User: The target is a SpoVG family protein from Acidobacteriota: MQTTTQGDTLIVKISPNDAGNPPGKLADAELHFAEGPLSGLKMIGFAIWERRGGGGRNVTFPARQYSVNGERRSFALLRPIVDTNAQERVRDLILQAYAVHEAAL

The starting antibody Fv, numbered sequentially along each chain, is: VH: QVQLVQSGAEVKKPGSSVKVSCKASGYTFVSYIIHWVRQAPGQGLEWMGEISLAFGLKDYNQRFKGRVTITADESTSTAYMELSSLRSEDTAVYYCARSGLYYGSPFDIWGQGTLVTVSS VL: DIVMTQTPLSLSVTPGQPASISCRSSQSLLYRNGINALHWYLQKPGQSPQLLIYEASKRFSGVPDRFSGSGSGTDFTLKISRVEAEDVGVYYCMQTFGDPITFGQGTKLEIK

Predicted starting complex, target first:
């Protein structure tokens, strides 16, 4: 498992999916908190996925599963309060960490 | 129990728009990609585009870019496809279908199809 | 776009006899993990397409074992060992390797 350090407050750890299962998943990712009330804690459950034709990368966020009237639903555990771009910044951080990981191979 | 149920048939005039719905049930809607595929009478299948709430992404076949809008409402587990500036060539059955998140995934569940007829 | 070419476009088969449908792609559909992003569908008259074979050779749940898929890279084959009346319809191959997703032209299977 390779570790990629990002900045002074938030560290992204990349765990490559070397087994290739499920297909198309490139890595799992974790957010490790270095400062503040969350210091010493991590959030797990991010995944990095390859797009069709190798043209890009996607990220899935850890999510809570639930049921409404017998229908299964899911929503991300990291949600914007008001800034609709907030998840995008986290996505970009994780993808940047993965790019650094790739370059070091 | 996993199913996709589409809205009913539509008759439209050239130049108008149509919006087809696709209600998912029996599975976690956000965890799958919804695709739209059309089939003109007596013709083959044509992929129009997809929406992935898990990835926060939409993707369109370039042949439809500018005329197709794909959306989803997570709270109702419903995807929508809107096709604007309709022409007679757009007369077709429109299907929704789902796939897994990995891009090599097949379409394992299909809606029943929605006939859209465009005529003057 | 990845072009998917099916042959034949039409097939007339005596009940109980085998059938074979070819699908060729303009580019390899093989991922580096060994999986082919090639899938086979049957559209029975008046129905939606239904998945038969995924990842070139894996039978979908509930599909009879008389259906089998083979091939890799650019050349793929769907075989029906003994055709039955319920197998009538149009068969499509579909690739999910490239963008956009594309289908073969279809092969219409009829009973003699």
């Amino acid at each position: 498992m390779q570790t990629t350090t990002q900045g002074d407050t938030l560290i992204v750890k990349i765990s490559p999916n070397d087994a290739g299962n499920p297909p198309g998943k490139l890595a799992d990712a974790e957010l490790h908190f270095a400062e503040g009330p969350l210091s010493g804690l991590k959030m797990i459950g991010f995944a990095i996925w390859e797009r069709r034709g190798g043209g890009g990368r996607n990220v899935t966020f850890p999510a809570r599963q639930y049921s409404v009237n017998g229908e299964r639903r899911s929503f991300a555990l990291l949600r914007p309060i008001v800034d609709t771009n907030a998840q995008e910044r986290v996505r970009d951080l994780i993808l940047q960490a993965y790019a650094v990981h790739e370059a070091a191979l | 129990q996993v199913q996709l149920v589409q809205s009913g048939a539509e008759v439209k005039k050239p130049g108008s728009s149509v919006k087809v719905s696709c209600k998912a049930s029996g599975y976690t809607f956000v965890s799958y990609i919804i695709h739209w595929v059309r089939q003109a009478p007596g013709q083959g299948l044509e992929w129009m585009g997809e929406i992935s709430l898990a990835f926060g992404l939409k993707d369109y076949n370039q042949r439809f870019k500018g005329r197709v809008t794909i959306t989803a409402d997570e709270s109702t587990s419903t995807a929508y496809m809107e096709l604007s500036s309709l022409r007679s060539e757009d007369t077709a059955v429109y299907y929704c279908a789902r796939s897994g998140l990995y891009y090599g995934s097949p379409f394992d569940i299909w809606g029943q199809g929605t006939l859209v007829t465009v005529s003057s | 776009d990845i072009v998917m070419t099916q042959t034949p476009l039409s097939l007339s088969v005596t009940p109980g006899q085998p059938a074979s449908i070819s699908c060729r792609s303009s580019q390899s559909l093989l991922y580096r993990n060994g999986i082919n992003a090639l899938h086979w569908y049957l559209q029975k008259p008046g129905q939606s397409p239904q998945l038969l074979i995924y990842e070139a050779s894996k039978r979908f749940s509930g599909v009879p074992d008389r259906f089998s898929g083979s091939g890799s890279g650019t050349d793929f084959t769907l075989k029906i060992s003994r055709v039955e009346a319920e197998d009538v319809g149009v068969y499509y191959c579909m690739q999910t390797f490239g963008d956009p997703i594309t289908f073969g032209q279809g092969t219409k299977l009829e009973i003699k």

Advisor: All structures and binding outcomes here are computed predictions, with no measurements behind them.

User: How does heavy T28I + heavy F55L + light D99E fare?

Advisor: Computed binding goes down. Originally, heavy T28 rests against target R72 and R73, heavy F55 against target W49, N58 and T60, and light D99 pairs with target R52. The variant has no reliable pose, so its contacts are unknown.

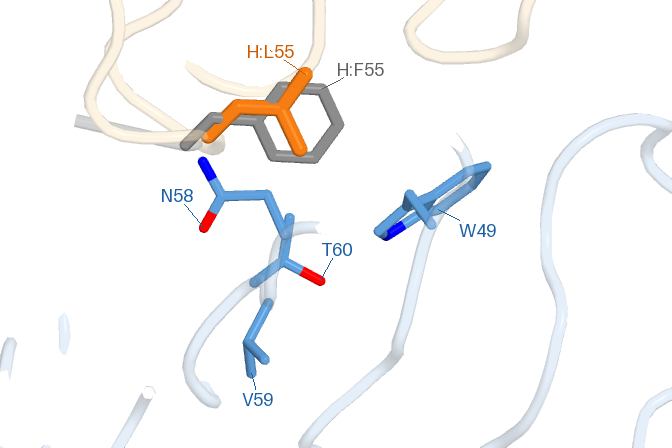
Heavy F55L is shown with target W49, N58, V59 and T60 (old side chain gray, new orange, target blue). These views use one predicted model apiece and draw its polar contacts as dashes; the text follows the consensus of the predictions, so the two can differ.

User: What about heavy F55L alone, in CDR-H2?

Advisor: It also underperforms the start in silico, with an uncertain pose. Leucine stays hydrophobic but probably cannot replace the aromatic ring's broad contact with target W49, N58 and T60.

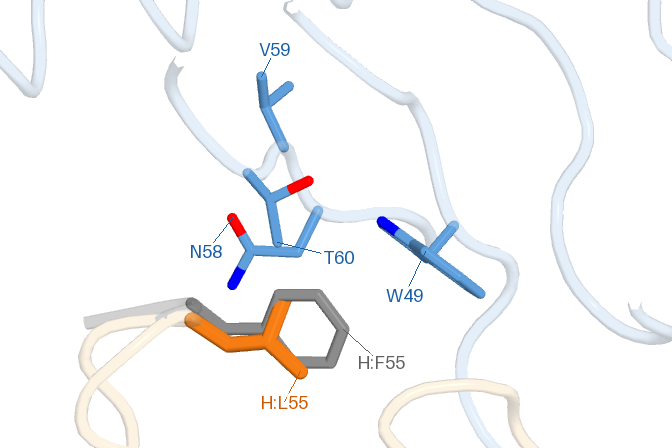
Heavy F55L appears with target W49, N58, V59 and T60.

User: And heavy Y103D + light F97E, in CDR-H3 and CDR-L3?

Advisor: Predicted binding drops. Heavy Y103 lies against target G24, E50, R51 and R52, hydrogen bonding to that glutamate, while light F97 bonds to target G53 backbone to backbone. The variant cannot be placed reliably; lost aromatic surface or repulsion from target E50 may contribute.

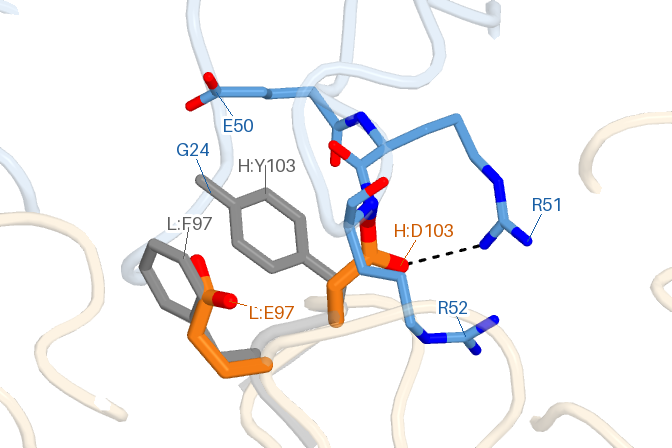
Heavy Y103D + light F97E is drawn with target G24, E50, R51 and R52.

User: What does heavy T28I + heavy Y103P do?

Advisor: Computed binding goes up, making this the current lead. In CDR-H1, the larger, nonpolar heavy I28 keeps target R72 and R73 and adds Q65 and S74. Heavy P103 retains only packing against target E50, though proline may stiffen the loop. Neither mutation can be credited alone.

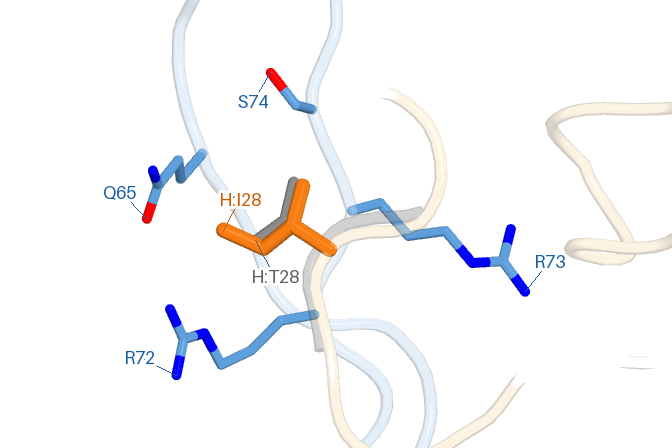
Heavy T28I is shown with target Q65, R72, R73 and S74.

User: On that lead, how is heavy A54Q + light R32H?

Advisor: The pair underperforms in silico. Heavy A54 in CDR-H2 only grazes target V59 and T60, whereas glutamine packs against the threonine. Light R32 in CDR-L1 has no stable partner in this lead, and histidine hydrogen bonds to target E50. These gains do not explain the decline.

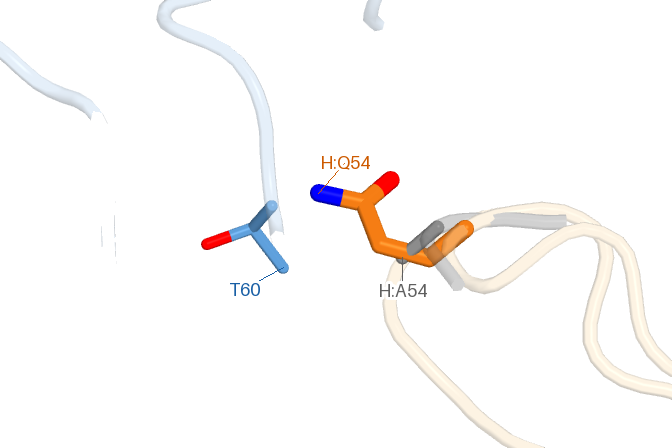
Heavy A54Q appears with target T60.

User: What happens with heavy F29Y + heavy P103K?

Advisor: Computed binding falls sharply, and no dependable pose emerges. Heavy F29 in CDR-H1 has no lasting target contact, so tyrosine might disturb the loop itself. Lysine replaces the rigid proline beside target E50 with a flexible, charged chain. Either could be responsible.

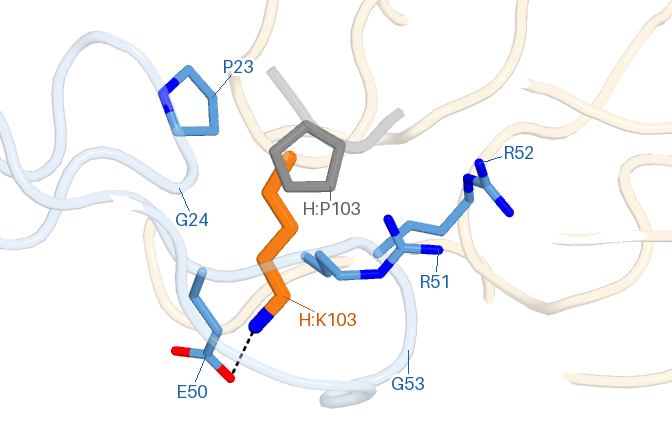
Heavy P103K is drawn with target P23, G24 and E50 through G53.

User: And heavy F55S + heavy D59Y, both in CDR-H2?

Advisor: This underperforms badly in silico. It removes both the ring against target W49, N58 and T60 and an acid paired with target R52. The replacements' contacts are uncertain, and the two costs cannot be separated.

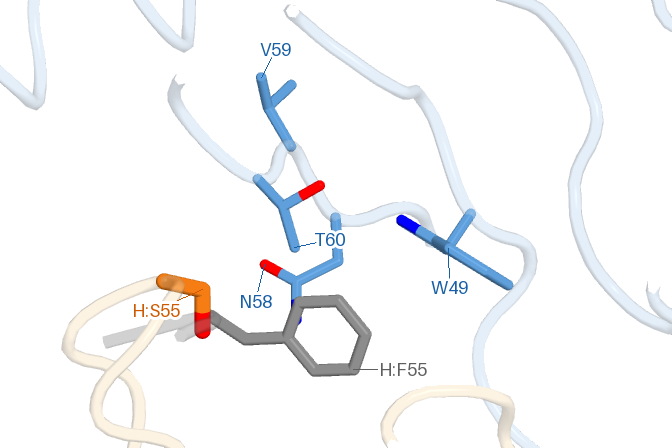
Heavy F55S is shown with target W49, N58, V59 and T60.

User: How about heavy H35Q + heavy Y102V + light I101K?

Advisor: Predicted binding goes far down, leaving no trustworthy pose. In the current lead, heavy H35 skims target R52, heavy Y102 covers target P23, and light I101 lies against target R52. Lysine beside that arginine could repel it, but this trial does not isolate the cause.

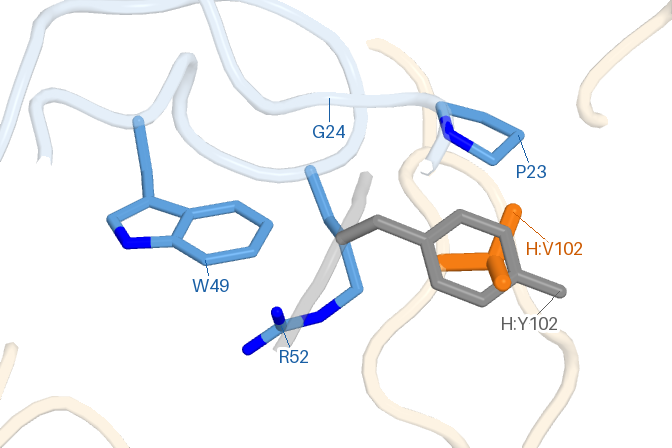
Heavy Y102V appears with target P23, G24, W49 and R52.

User: What does heavy A54Y give?

Advisor: Computed binding decreases, and the pose is unresolved. Alanine sits just within reach of target V59 and T60. Together with the glutamine trial, this suggests that a small side chain fits best here.

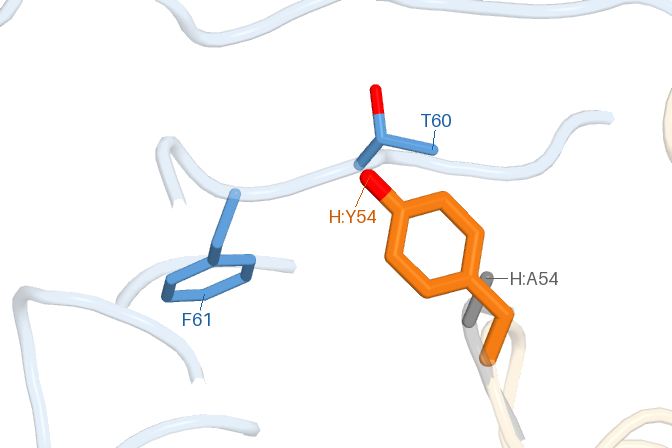
Heavy A54Y is drawn with target T60 and F61.

User: And heavy E50Y, in CDR-H2?

Advisor: Computed binding goes down steeply. Heavy E50 forms a salt bridge with target R52, which neutral, bulky tyrosine cannot reproduce. The variant's placement is unclear, but the charge pair appears important.

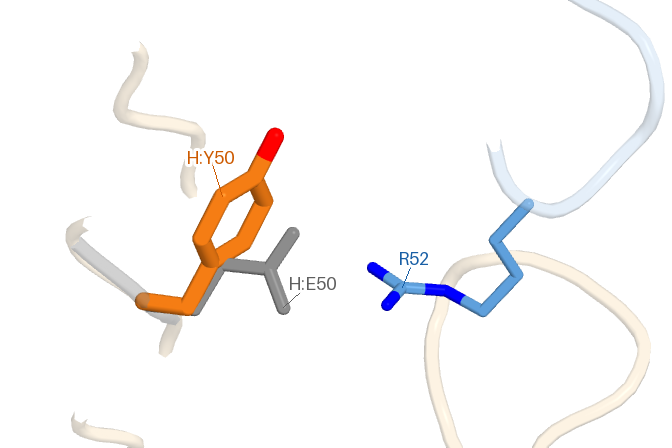
Heavy E50Y, laid onto the earlier design's pose, is shown with target R52.

User: How does heavy Y102N + light I101E compare?

Advisor: It greatly underperforms in silico, without a credible pose. The side chains against target P23 and R52 both become more polar. Since variants with either charge at light 101 fare poorly, that CDR-L3 position may need hydrophobic packing, although both also alter heavy Y102.

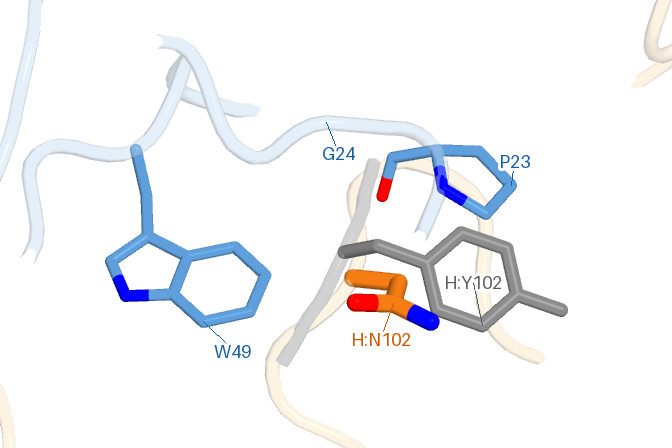
Heavy Y102N appears with target P23, G24 and W49.

User: What about heavy P103Q?

Advisor: Modelled binding goes down. Where proline meets only target E50, glutamine packs against target P23, G24, R51 and R52 and adds hydrogen bonds to the target backbone. Heavy E50, L57 and D59 gain contacts with target R51, but heavy D59 loses its salt bridge to target R52, and heavy F55 loses target T60 and R91. That rearrangement may outweigh the gains.

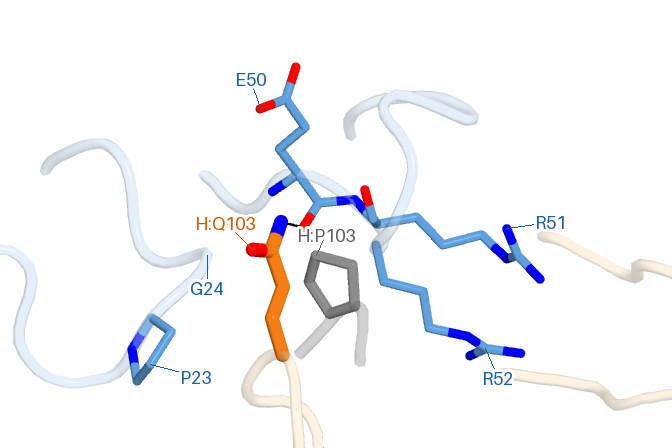
Heavy P103Q is drawn with target P23, G24, E50, R51 and R52.

User: And heavy V30T, in CDR-H1?

Advisor: Computed binding is about level, so the current lead stays. Threonine resembles valine in size but touches target S74 more lightly. Heavy F55 also loses its backbone hydrogen bond with target R91, at little apparent cost.

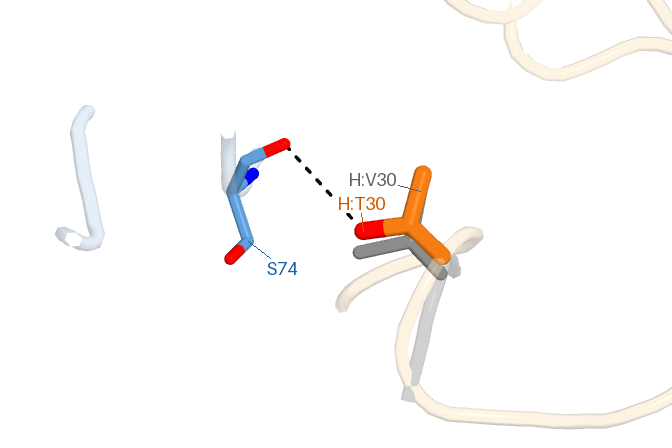
Heavy V30T is shown with target S74.

User: What does heavy L57T do in CDR-H2?

Advisor: It outperforms in silico and becomes the current lead. Both side chains merely brush target R51 and N58, and heavy I28 loses target R73, so contacts do not explain the gain. A smaller, polar residue may suit these polar neighbors.

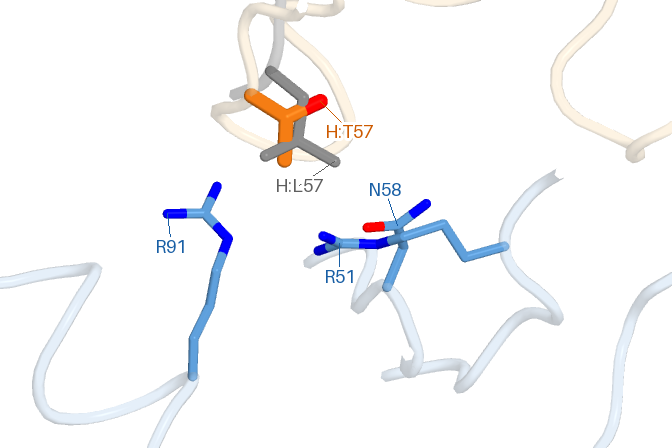
Heavy L57T appears with target R51, N58 and R91.

User: How is light D99A, in CDR-L3?

Advisor: Predicted binding declines. Alanine gives up the salt bridge to target R52 and scarcely reaches it, while light I35 loses target P23. The missing charge is the likely cause.

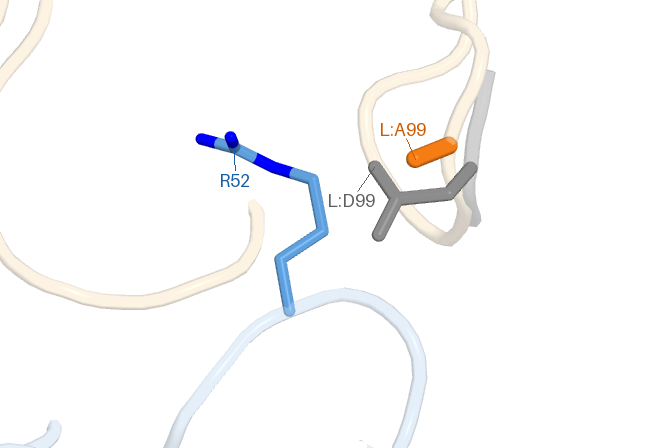
Light D99A is drawn with target R52.

User: And light N33K, in CDR-L1?

Advisor: Computed binding is essentially unchanged, and the mutation is not kept. Asparagine grazes target P23 and G24, while lysine finds no consistent partner. Light Y31 and R32 engage target E50 as light I35 releases target P23, perhaps an even trade.

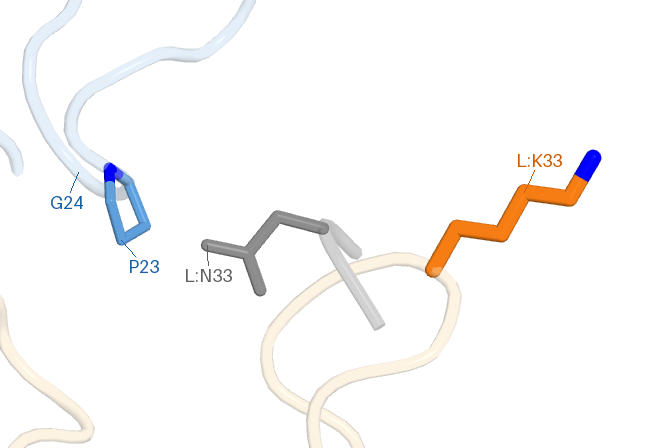
Light N33K is shown with target P23 and G24.

User: What happens with heavy Y102S?

Advisor: Computed binding rises, and serine joins the current lead. It preserves tyrosine's packing against target P23 and adds a hydrogen bond to that residue's backbone, suggesting that a ring is unnecessary here. Heavy E74 also gains a backbone hydrogen bond with target R73.

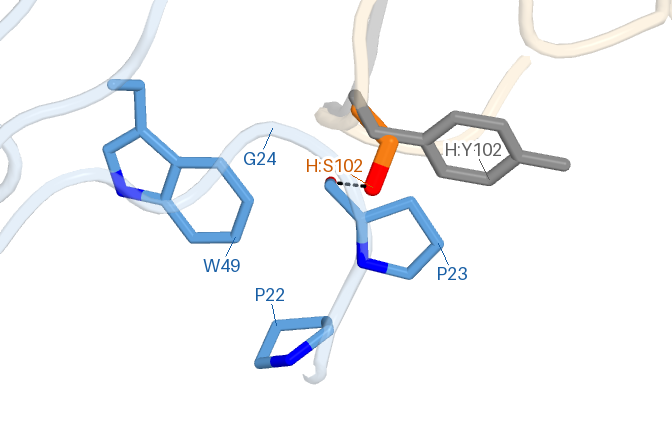
Heavy Y102S appears with target P22, P23, G24 and W49.

User: How about heavy V30Y + heavy L101W + heavy G104I?

Advisor: The combination outperforms in silico and is kept. Heavy Y30 packs against target S74, which valine only skims. Heavy W101 keeps leucine's contact with target W49 and adds T60, and heavy I104 reaches target P23 where glycine has no stable contact. Light Y31 gains target P23, G24 and E50, while heavy S102 loses its packing and heavy E74 its hydrogen bond. Larger side chains plausibly fill the interface better, but their separate contributions are unknown.

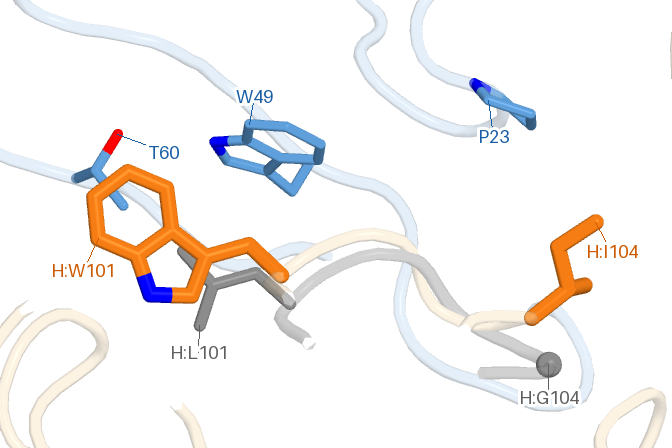
Heavy L101W + heavy G104I is drawn with target P23, W49 and T60.

User: Which design ranks highest overall?

Advisor: The one carrying heavy T28I + V30Y + L57T + L101W + Y102S + Y103P + G104I, with the light chain unchanged. Its computed binding is far above the start's, and its interface is confidently modelled: VH: QVQLVQSGAEVKKPGSSVKVSCKASGYIFYSYIIHWVRQAPGQGLEWMGEISLAFGTKDYNQRFKGRVTITADESTSTAYMELSSLRSEDTAVYYCARSGWSPISPFDIWGQGTLVTVSS VL: DIVMTQTPLSLSVTPGQPASISCRSSQSLLYRNGINALHWYLQKPGQSPQLLIYEASKRFSGVPDRFSGSGSGTDFTLKISRVEAEDVGVYYCMQTFGDPITFGQGTKLEIK

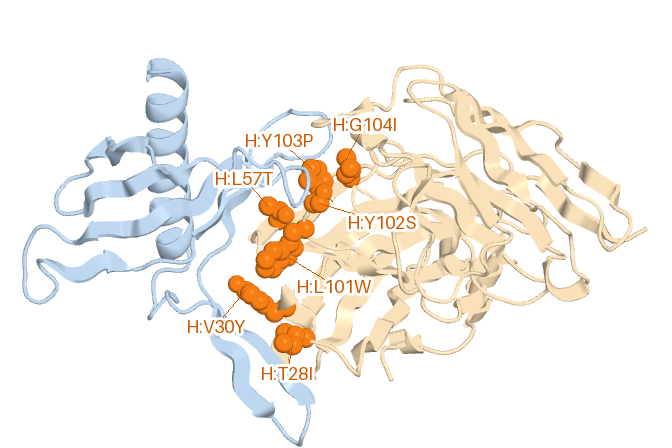
The whole complex shows the target in pale blue, the binder in pale orange and the mutated side chains as orange spheres.

User: What does this target want from a binder?

Advisor: The predictions favor acids facing target R51 and R52, at heavy E50, heavy D59 and light D99, with nonpolar light I101 alongside. Against target W49 and T60, they favor aromatic heavy F55, and beside target P23, a small hydrogen bond donor, heavy S102. Threonine is preferred to leucine at heavy 57.

With support only from combined mutations, they also favor bulky heavy I28 and Y30 near target S74, aromatic heavy W101 and hydrophobic heavy I104. Proline at heavy 103 is preferred to glutamine despite fewer contacts.

They argue against removing the acids around target R52, losing the heavy F55 ring, enlarging heavy A54 and, less certainly, placing a charge at light 101.